Engineer: The target is L-rhamnose mutarotase from Bacteria.
Target sequence: MARLYYALDLKDDAEAIAEYERWHRPENVWPEIVASIRASGIEQMEIFRTGNRLVMAVQVPDDYDVSATRGSDAKTQAWEQLMDRYQQRLPWSEAGQKWVPMRRIFSLTEALDAKSLSC
Starting binder sequence: SRLSEEEIERTLNAYAAVIFQVEDRLEREGSDSARRALDRAKRDYSKFAKEYPEAAEEFERWLEEQ

In silico complex, binder last:
Amino acid sequence: MARLYYALDLKDDAEAIAEYERWHRPENVWPEIVASIRASGIEQMEIFRTGNRLVMAVQVPDDYDVSATRGSDAKTQAWEQLMDRYQQRLPWSEAGQKWVPMRRIFSLTEALDAKSLSC
Amino acid sequence: SRLSEEEIERTLNAYAAVIFQVEDRLEREGSDSARRALDRAKRDYSKFAKEYPEAAEEFERWLEEQ
């Protein structure tokens, strides 16, 4: 199992933030979106917020192909258009990119293993 | 609150579609990850179907006729 992390912002507006969170309550998210996430092979997805900054944490199997193009059906496009009302692109995002992948810069396990190997 | 009949049907259809997609993946790959994905998809469907057993039975009959 691998973990992937992505960043995105919300518009820094209390109403936009509240509406975004309401859409992500389990009773409000569209079932087609939940199904699409499962069909892609994602095992778990969580979104966290602090201020207007979001972090999305995704758990995927080790054989997951992060480069594979996911299907973009009409329902998914409609959901993304709805989310556009509340989201704000990060300044360094590329054209067509919303969620920006985050690079891991520290791992305790790797640090501990490096100490063991240098013995 | 309760889901409408339309919302129930949308959810049943969406969750069943995942089962079919993952079954196809399992046939192609035969991997442990595909098998675990199938188990999760079946649990998701079954859990929802237990909340709406009559709608699930009607959906399953409709599906067999297709």
Both the structures and every effect on binding here are computed, the latter from how a structure prediction model rated the interface, and nothing has been measured. The first variant makes three changes to the binder: R10Y in helix 1, and R36N and R40H in helix 2. How does it do?

Analyst: It is predicted to bind worse than the starting design, which remains the current lead. Neither has a reliable predicted pose, so no contacts can explain the drop or divide it among the three changes. All three remove an arginine, but that is only a description.

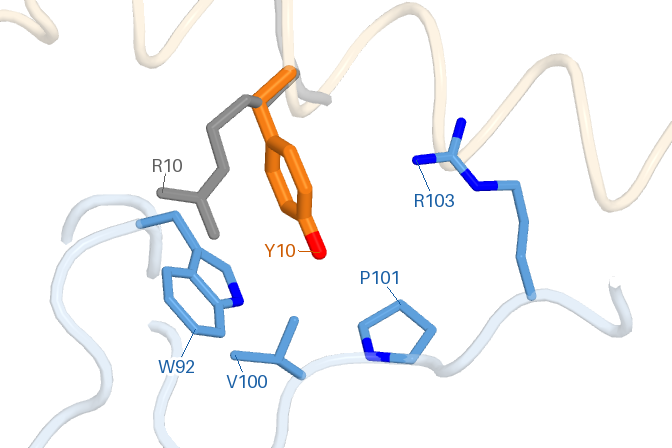
Close-up of R10Y, with the old binder laid onto the new pose: old side chain gray, new one orange, and target residues W92, V100, P101 and R103 blue. Dashes in these pictures mark polar contacts in a single prediction; the description keeps to bonds found in a majority of the models.

Engineer: Next, from the same starting design, R10K and R40I together. The first keeps a positive charge in helix 1; the second puts a greasy side chain in helix 2.

Analyst: This variant, too, is predicted to bind worse, and neither change is kept. There is still no trustworthy pose on either side of the comparison, so the contacts are silent on the cause.

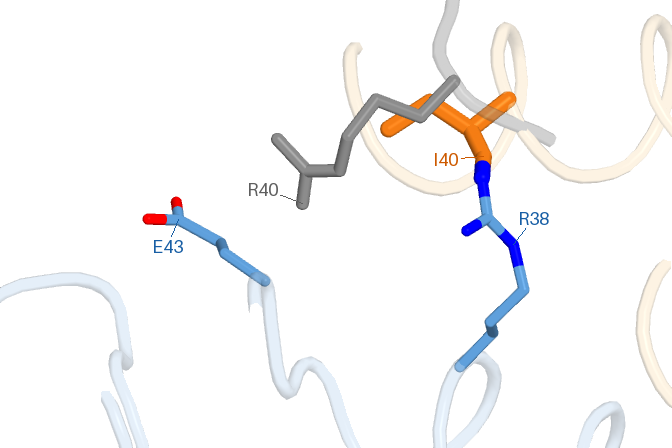
Close-up of R40I, with target residues R38 and E43.

Engineer: Now a single change to the starting design, again at position 40 in helix 2: R40Y.

Analyst: Predicted binding gets better, and R40Y is carried forward in the new current lead. The model now places Y40 against the target's R38 and E43. Because the change is alone, the gain belongs to it. A likely reason is that tyrosine offers both an aromatic face and a polar hydroxyl, which suits a charged patch.

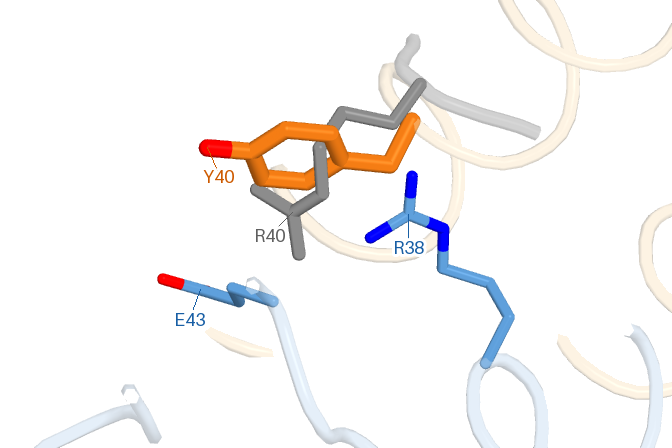
Close-up of R40Y, with target residues R38 and E43.

Engineer: Three changes in helix 2 are added to that: S33A, A41L and R43S.

Analyst: The variant is predicted to bind far better, so all three stay in the new current lead. S33 had touched the target's P61 and hydrogen-bonded to its D63, and A33 gives that up. A41 had no steady contact, whereas L41 rests against the target's A35 and A39. Position 43 has no steady contact before or after. Elsewhere, R10 gains the target's E32, V22 gains A39 and R36 gains P61, while V18 loses A39 and R36 loses a salt bridge with E43. Leucine's larger greasy surface beside two alanines may help, but the three changes came together.

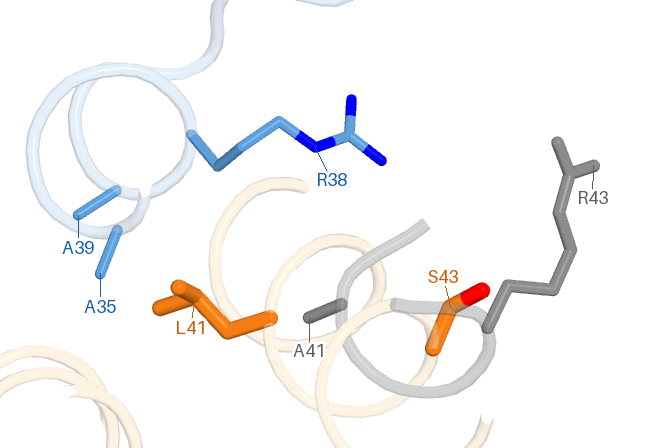
Close-up of A41L and R43S, with target residues A35, R38 and A39.

Engineer: From there, S1A in the loop at the start of the chain, and Y40K in helix 2?

Analyst: That pair is predicted to bind worse, and the current lead keeps S1 and Y40. Position 1 has no steady contact either way. Y40 had been touching the target's R38, G41, I42 and E43, with a hydrogen bond to E43. K40 forms a salt bridge with E43 but keeps only R38 as a packing partner, and its positive charge sits near that arginine's, a probable cost.

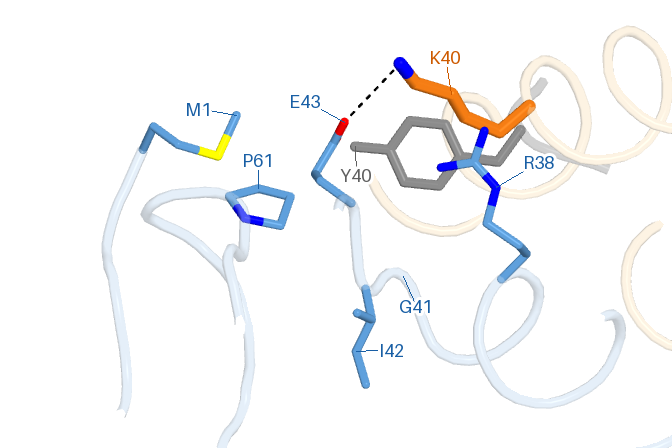
Close-up of Y40K, with target residues M1, R38, G41, I42, E43 and P61.

Engineer: One change alone this time, in helix 1: A14M.

Analyst: Predicted binding becomes far worse, and A14 stays. In the current lead, that alanine lies against the target's P31 and E32; with methionine, the model loses its confident pose. As nothing else changed, the loss is due to A14M, perhaps because the longer side chain has too little room there.

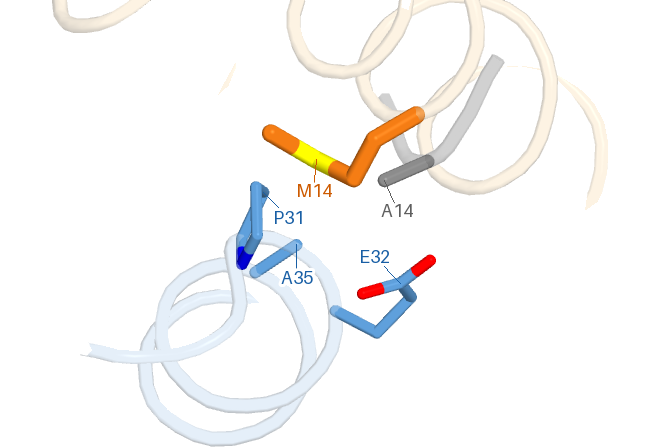
Close-up of A14M, with target residues P31, E32 and A35.

Engineer: What about R10W in helix 1 with L41V in helix 2?

Analyst: Far worse, by prediction, so the current lead is unchanged. R10 had been touching the target's W30, P31 and E32 and forming a salt bridge with E32, despite the like charge of K75 nearby. L41 had been covering A35 and A39. The variant has no dependable pose. Tryptophan cannot replace the charge pairing with E32, which may contribute, though the two changes cannot be separated.

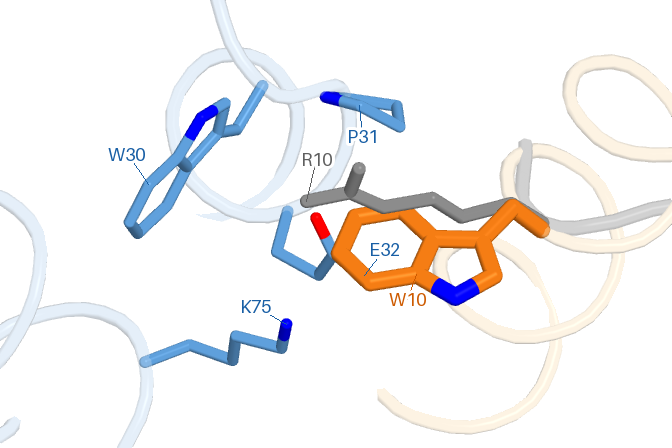
Close-up of R10W, with the variant laid onto the earlier design's pose and target residues W30, P31, E32 and K75.

Engineer: Then V18A and V22T, both in helix 1 and both to smaller side chains.

Analyst: The variant is predicted to bind better, and both changes enter the current lead. Yet the contacts shrink: V18 had rested on the target's A35 and V22 on A39, and A18 and T22 only graze those residues. The contacts therefore don't explain the gain.

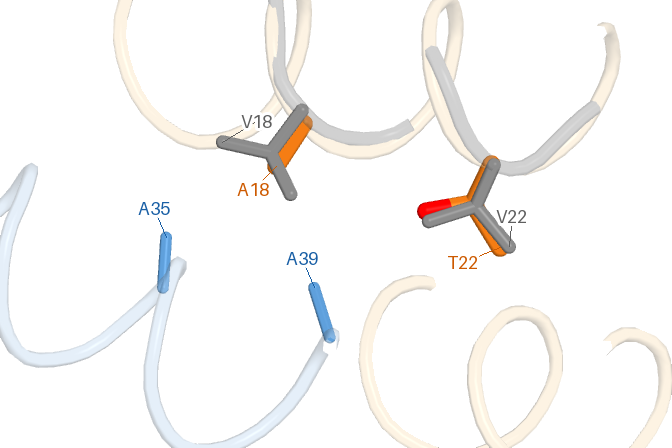
Close-up of V18A and V22T, with target residues A35 and A39.

Engineer: Now A37P in helix 2, with E57R in helix 3.

Analyst: This one is predicted to bind far worse, and neither change is kept. A37 had sat against the target's A39. In the variant the binder adopts a different pose, with P37 against A74, Q77 and A78 instead. Position 57 makes no steady contact in either. Proline tends to disrupt helices, a plausible cause of the shift.

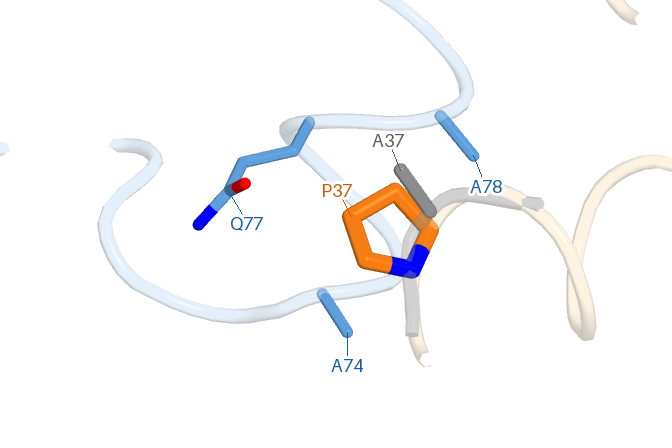
Close-up of A37P, with the old binder laid onto the new pose and target residues A74, Q77 and A78.

Engineer: Two charge changes in helix 1 follow: E7Q and E27R, the latter at the binder's own position 27.

Analyst: Predicted binding improves, and both changes join the current lead. E7 had no steady contact; the side chain of Q7 hydrogen-bonds to the backbone of the target's E27, and the binder's L3 now touches that residue as well. The binder's R27 makes no steady contact. Removing a negative charge close to the target's glutamate may help, but E27R came along too.

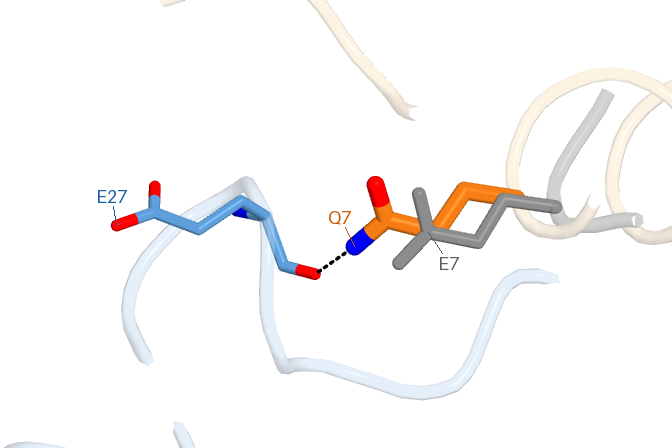
Close-up of E7Q, with target residue E27.

Engineer: And Q7H in helix 1 with R36Q in helix 2?

Analyst: That variant is predicted to bind far worse, so Q7 and R36 remain. Q7 had its hydrogen bond to the backbone of the target's E27, while R36 touched P61 and formed a salt bridge with D63. No confident pose survives. Neutral glutamine cannot make that salt bridge, one possible reason, though Q7H may share the blame.

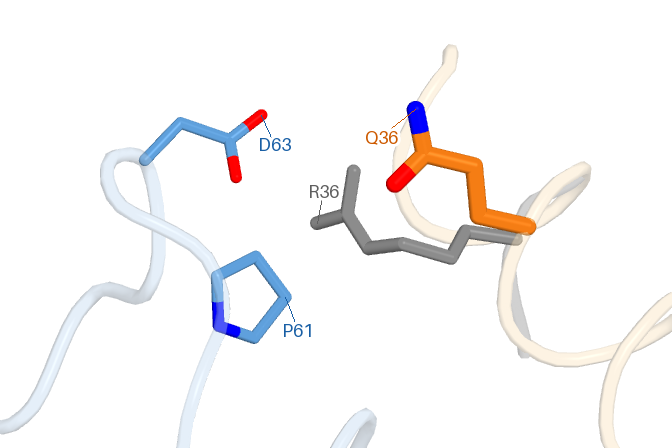
Close-up of R36Q, with the variant laid onto the earlier design's pose and target residues P61 and D63.

Engineer: Two larger side chains in helix 1: T11W and A14I.

Analyst: Predicted binding falls far below that of the current lead, which stands. T11 had touched the target's P31, and A14 had touched P31 and E32. With both enlarged, the pose is no longer reliable. Crowding is a reasonable inference, without saying which change matters more.

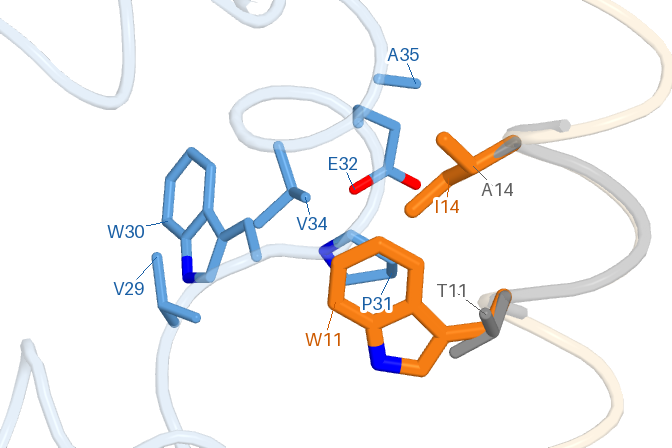
Close-up of A14I and T11W, with the variant laid onto the earlier design's pose and target residues V29, W30, P31, E32, V34 and A35.

Engineer: Next come R10M in helix 1 and R36V and Y40F in helix 2, all at once.

Analyst: The prediction is far worse, and none of the three is adopted. The binder moves to another pose. R10 leaves W30, P31 and E32, and M10 meets the target's E15, A16, E19 and Y86. R36 had touched P61 and paired with D63; V36 touches A74. Y40 had held R38, G41, I42 and E43; F40 meets W30 and K75. The changes strip away two positive charges and a hydroxyl, so lost polar pairing is a likely factor.

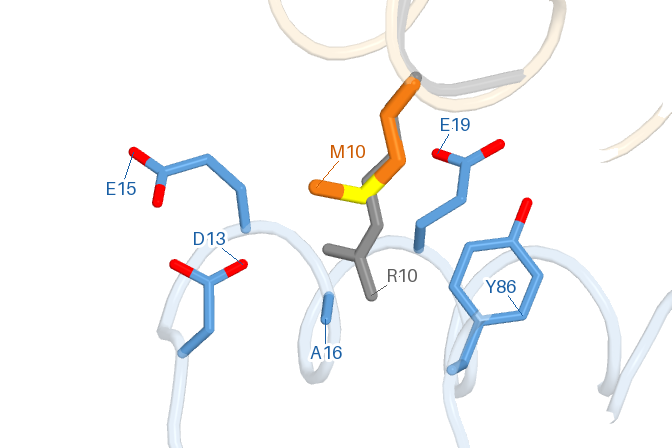
Close-up of R10M, with the old binder laid onto the new pose and target residues D13, E15, A16, E19 and Y86.

Engineer: In helix 2, A37M and L41I?

Analyst: They are predicted to bind far worse together, and the current lead retains A37 and L41. A37 had sat on the target's A39, and L41 on A35 and A39; the variant's pose can't be relied on. Methionine's extra bulk at 37 may be hard to fit, but the effect of L41I isn't isolated.

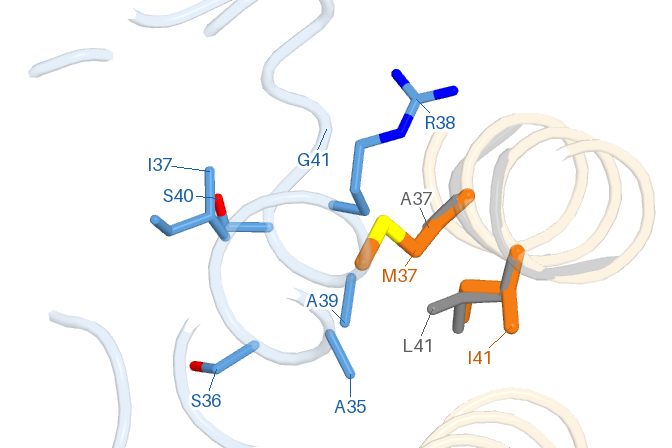
Close-up of A37M and L41I, with the variant laid onto the earlier design's pose and target residues A35, S36, I37, R38, A39, S40 and G41.

Engineer: Then R10G in helix 1, paired with L41E in helix 2.

Analyst: Again the variant is predicted to bind far worse, and it is set aside. R10's contacts with W30, P31 and E32, including the salt bridge to E32, and L41's packing on A35 and A39 no longer appear in any confident pose. Glycine has no side chain to reach the target, and glutamate puts a charge where a greasy group had been; either could hurt.

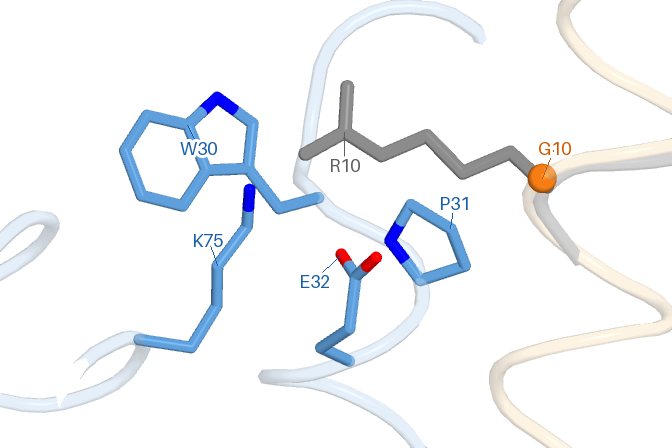
Close-up of R10G, with the variant laid onto the earlier design's pose and target residues W30, P31, E32 and K75.

Engineer: Now Q7E and T11F in helix 1, with Y40K in helix 2.

Analyst: Far worse once more in the prediction, so all three positions stay as they were. Q7 had bonded to the backbone of the target's E27, T11 had touched P31, and Y40 had covered R38, G41, I42 and E43. The variant lacks a confident pose. Q7E brings back a negative charge near E27, a possible penalty, but no single change can be held responsible.

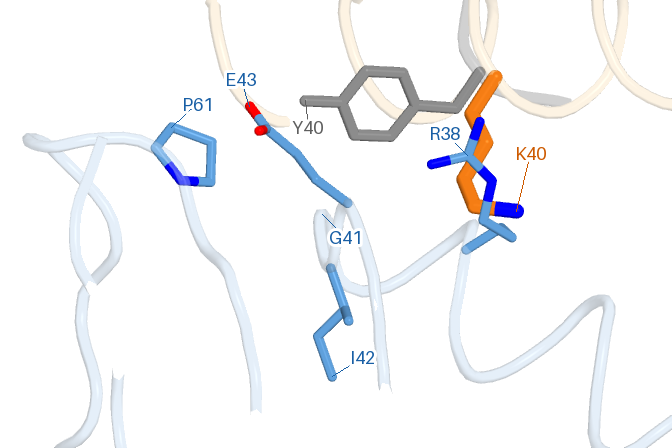
Close-up of Y40K, with the variant laid onto the earlier design's pose and target residues R38, G41, I42, E43 and P61.

Engineer: And A14D in helix 1 with S43E and D44L in helix 2?

Analyst: This variant is predicted to bind far worse, and the current lead is untouched. The pose differs. A14 had rested on P31 and E32; D14 touches W30 and sits near E32, which has the same charge. D44 had packed on the target's R38 and formed a salt bridge with it; L44 meets Q81. Position 43 of the binder has no steady contact either way. Setting negative beside negative at E32 is a plausible part of the problem.

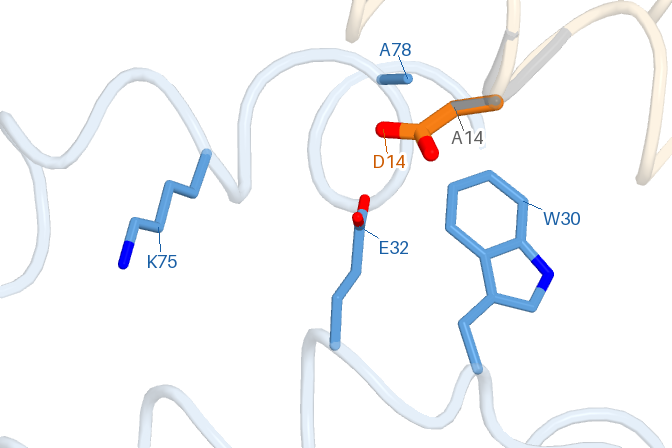
Close-up of A14D, with the old binder laid onto the new pose and target residues W30, E32, K75 and A78.

Engineer: Which design is best overall?

Analyst: The one completed by E7Q and E27R, which also carries R40Y, S33A, A41L, R43S, V18A and V22T. It is predicted to bind far better than the starting design, with a confident pose, though whether it truly binds is unknown.
Final binder sequence: SRLSEEQIERTLNAYAAAIFQTEDRLRREGSDAARRALDYLKSDYSKFAKEYPEAAEEFERWLEEQ

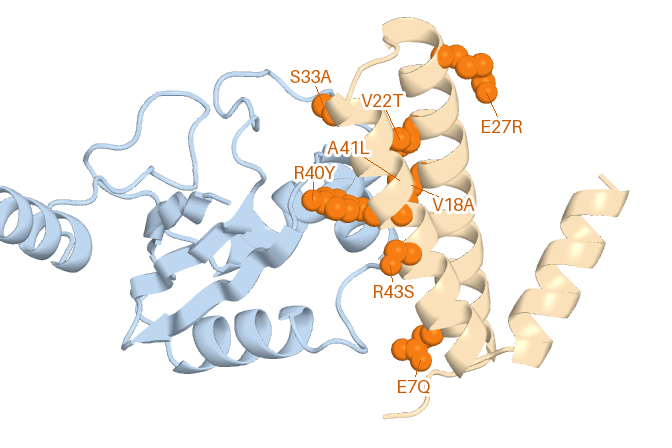
The whole final complex, with the target pale blue, the binder pale orange, and side chains that differ from the start shown as orange spheres.

Engineer: What does this target want from a binder?

Analyst: The predictions favor two helices with a distinct job at each position. Position 40 is the clearest: tyrosine helped on its own, covering the target's R38, G41, I42 and E43, while lysine, phenylalanine, histidine and isoleucine all appeared in losing variants. Position 14 wants to stay small beside P31 and E32, since methionine failed alone, and isoleucine and aspartate failed in company.

The rest is less certain, because those changes came in groups. Leucine at 41 suits A35 and A39, and valine, isoleucine and glutamate there all lost. Alanine at 37, against A39, and threonine at 11, against P31, also look better left small. Arginine at 36 pairs with D63, and arginine at 10 pairs with E32. Charge alone may not be enough at 10, as lysine lost there too, though before any confident pose existed. Aspartate at 44 pairs with R38, and glutamine at 7 reaches the backbone of E27, where histidine and glutamate did not hold up.

So the predictions favor matching charges to D63, E32 and R38, keeping a greasy leucine over the alanines, and avoiding bulk at 11, 14 and 37. Smaller side chains at 18 and 22 helped as a pair, for reasons the contacts don't show.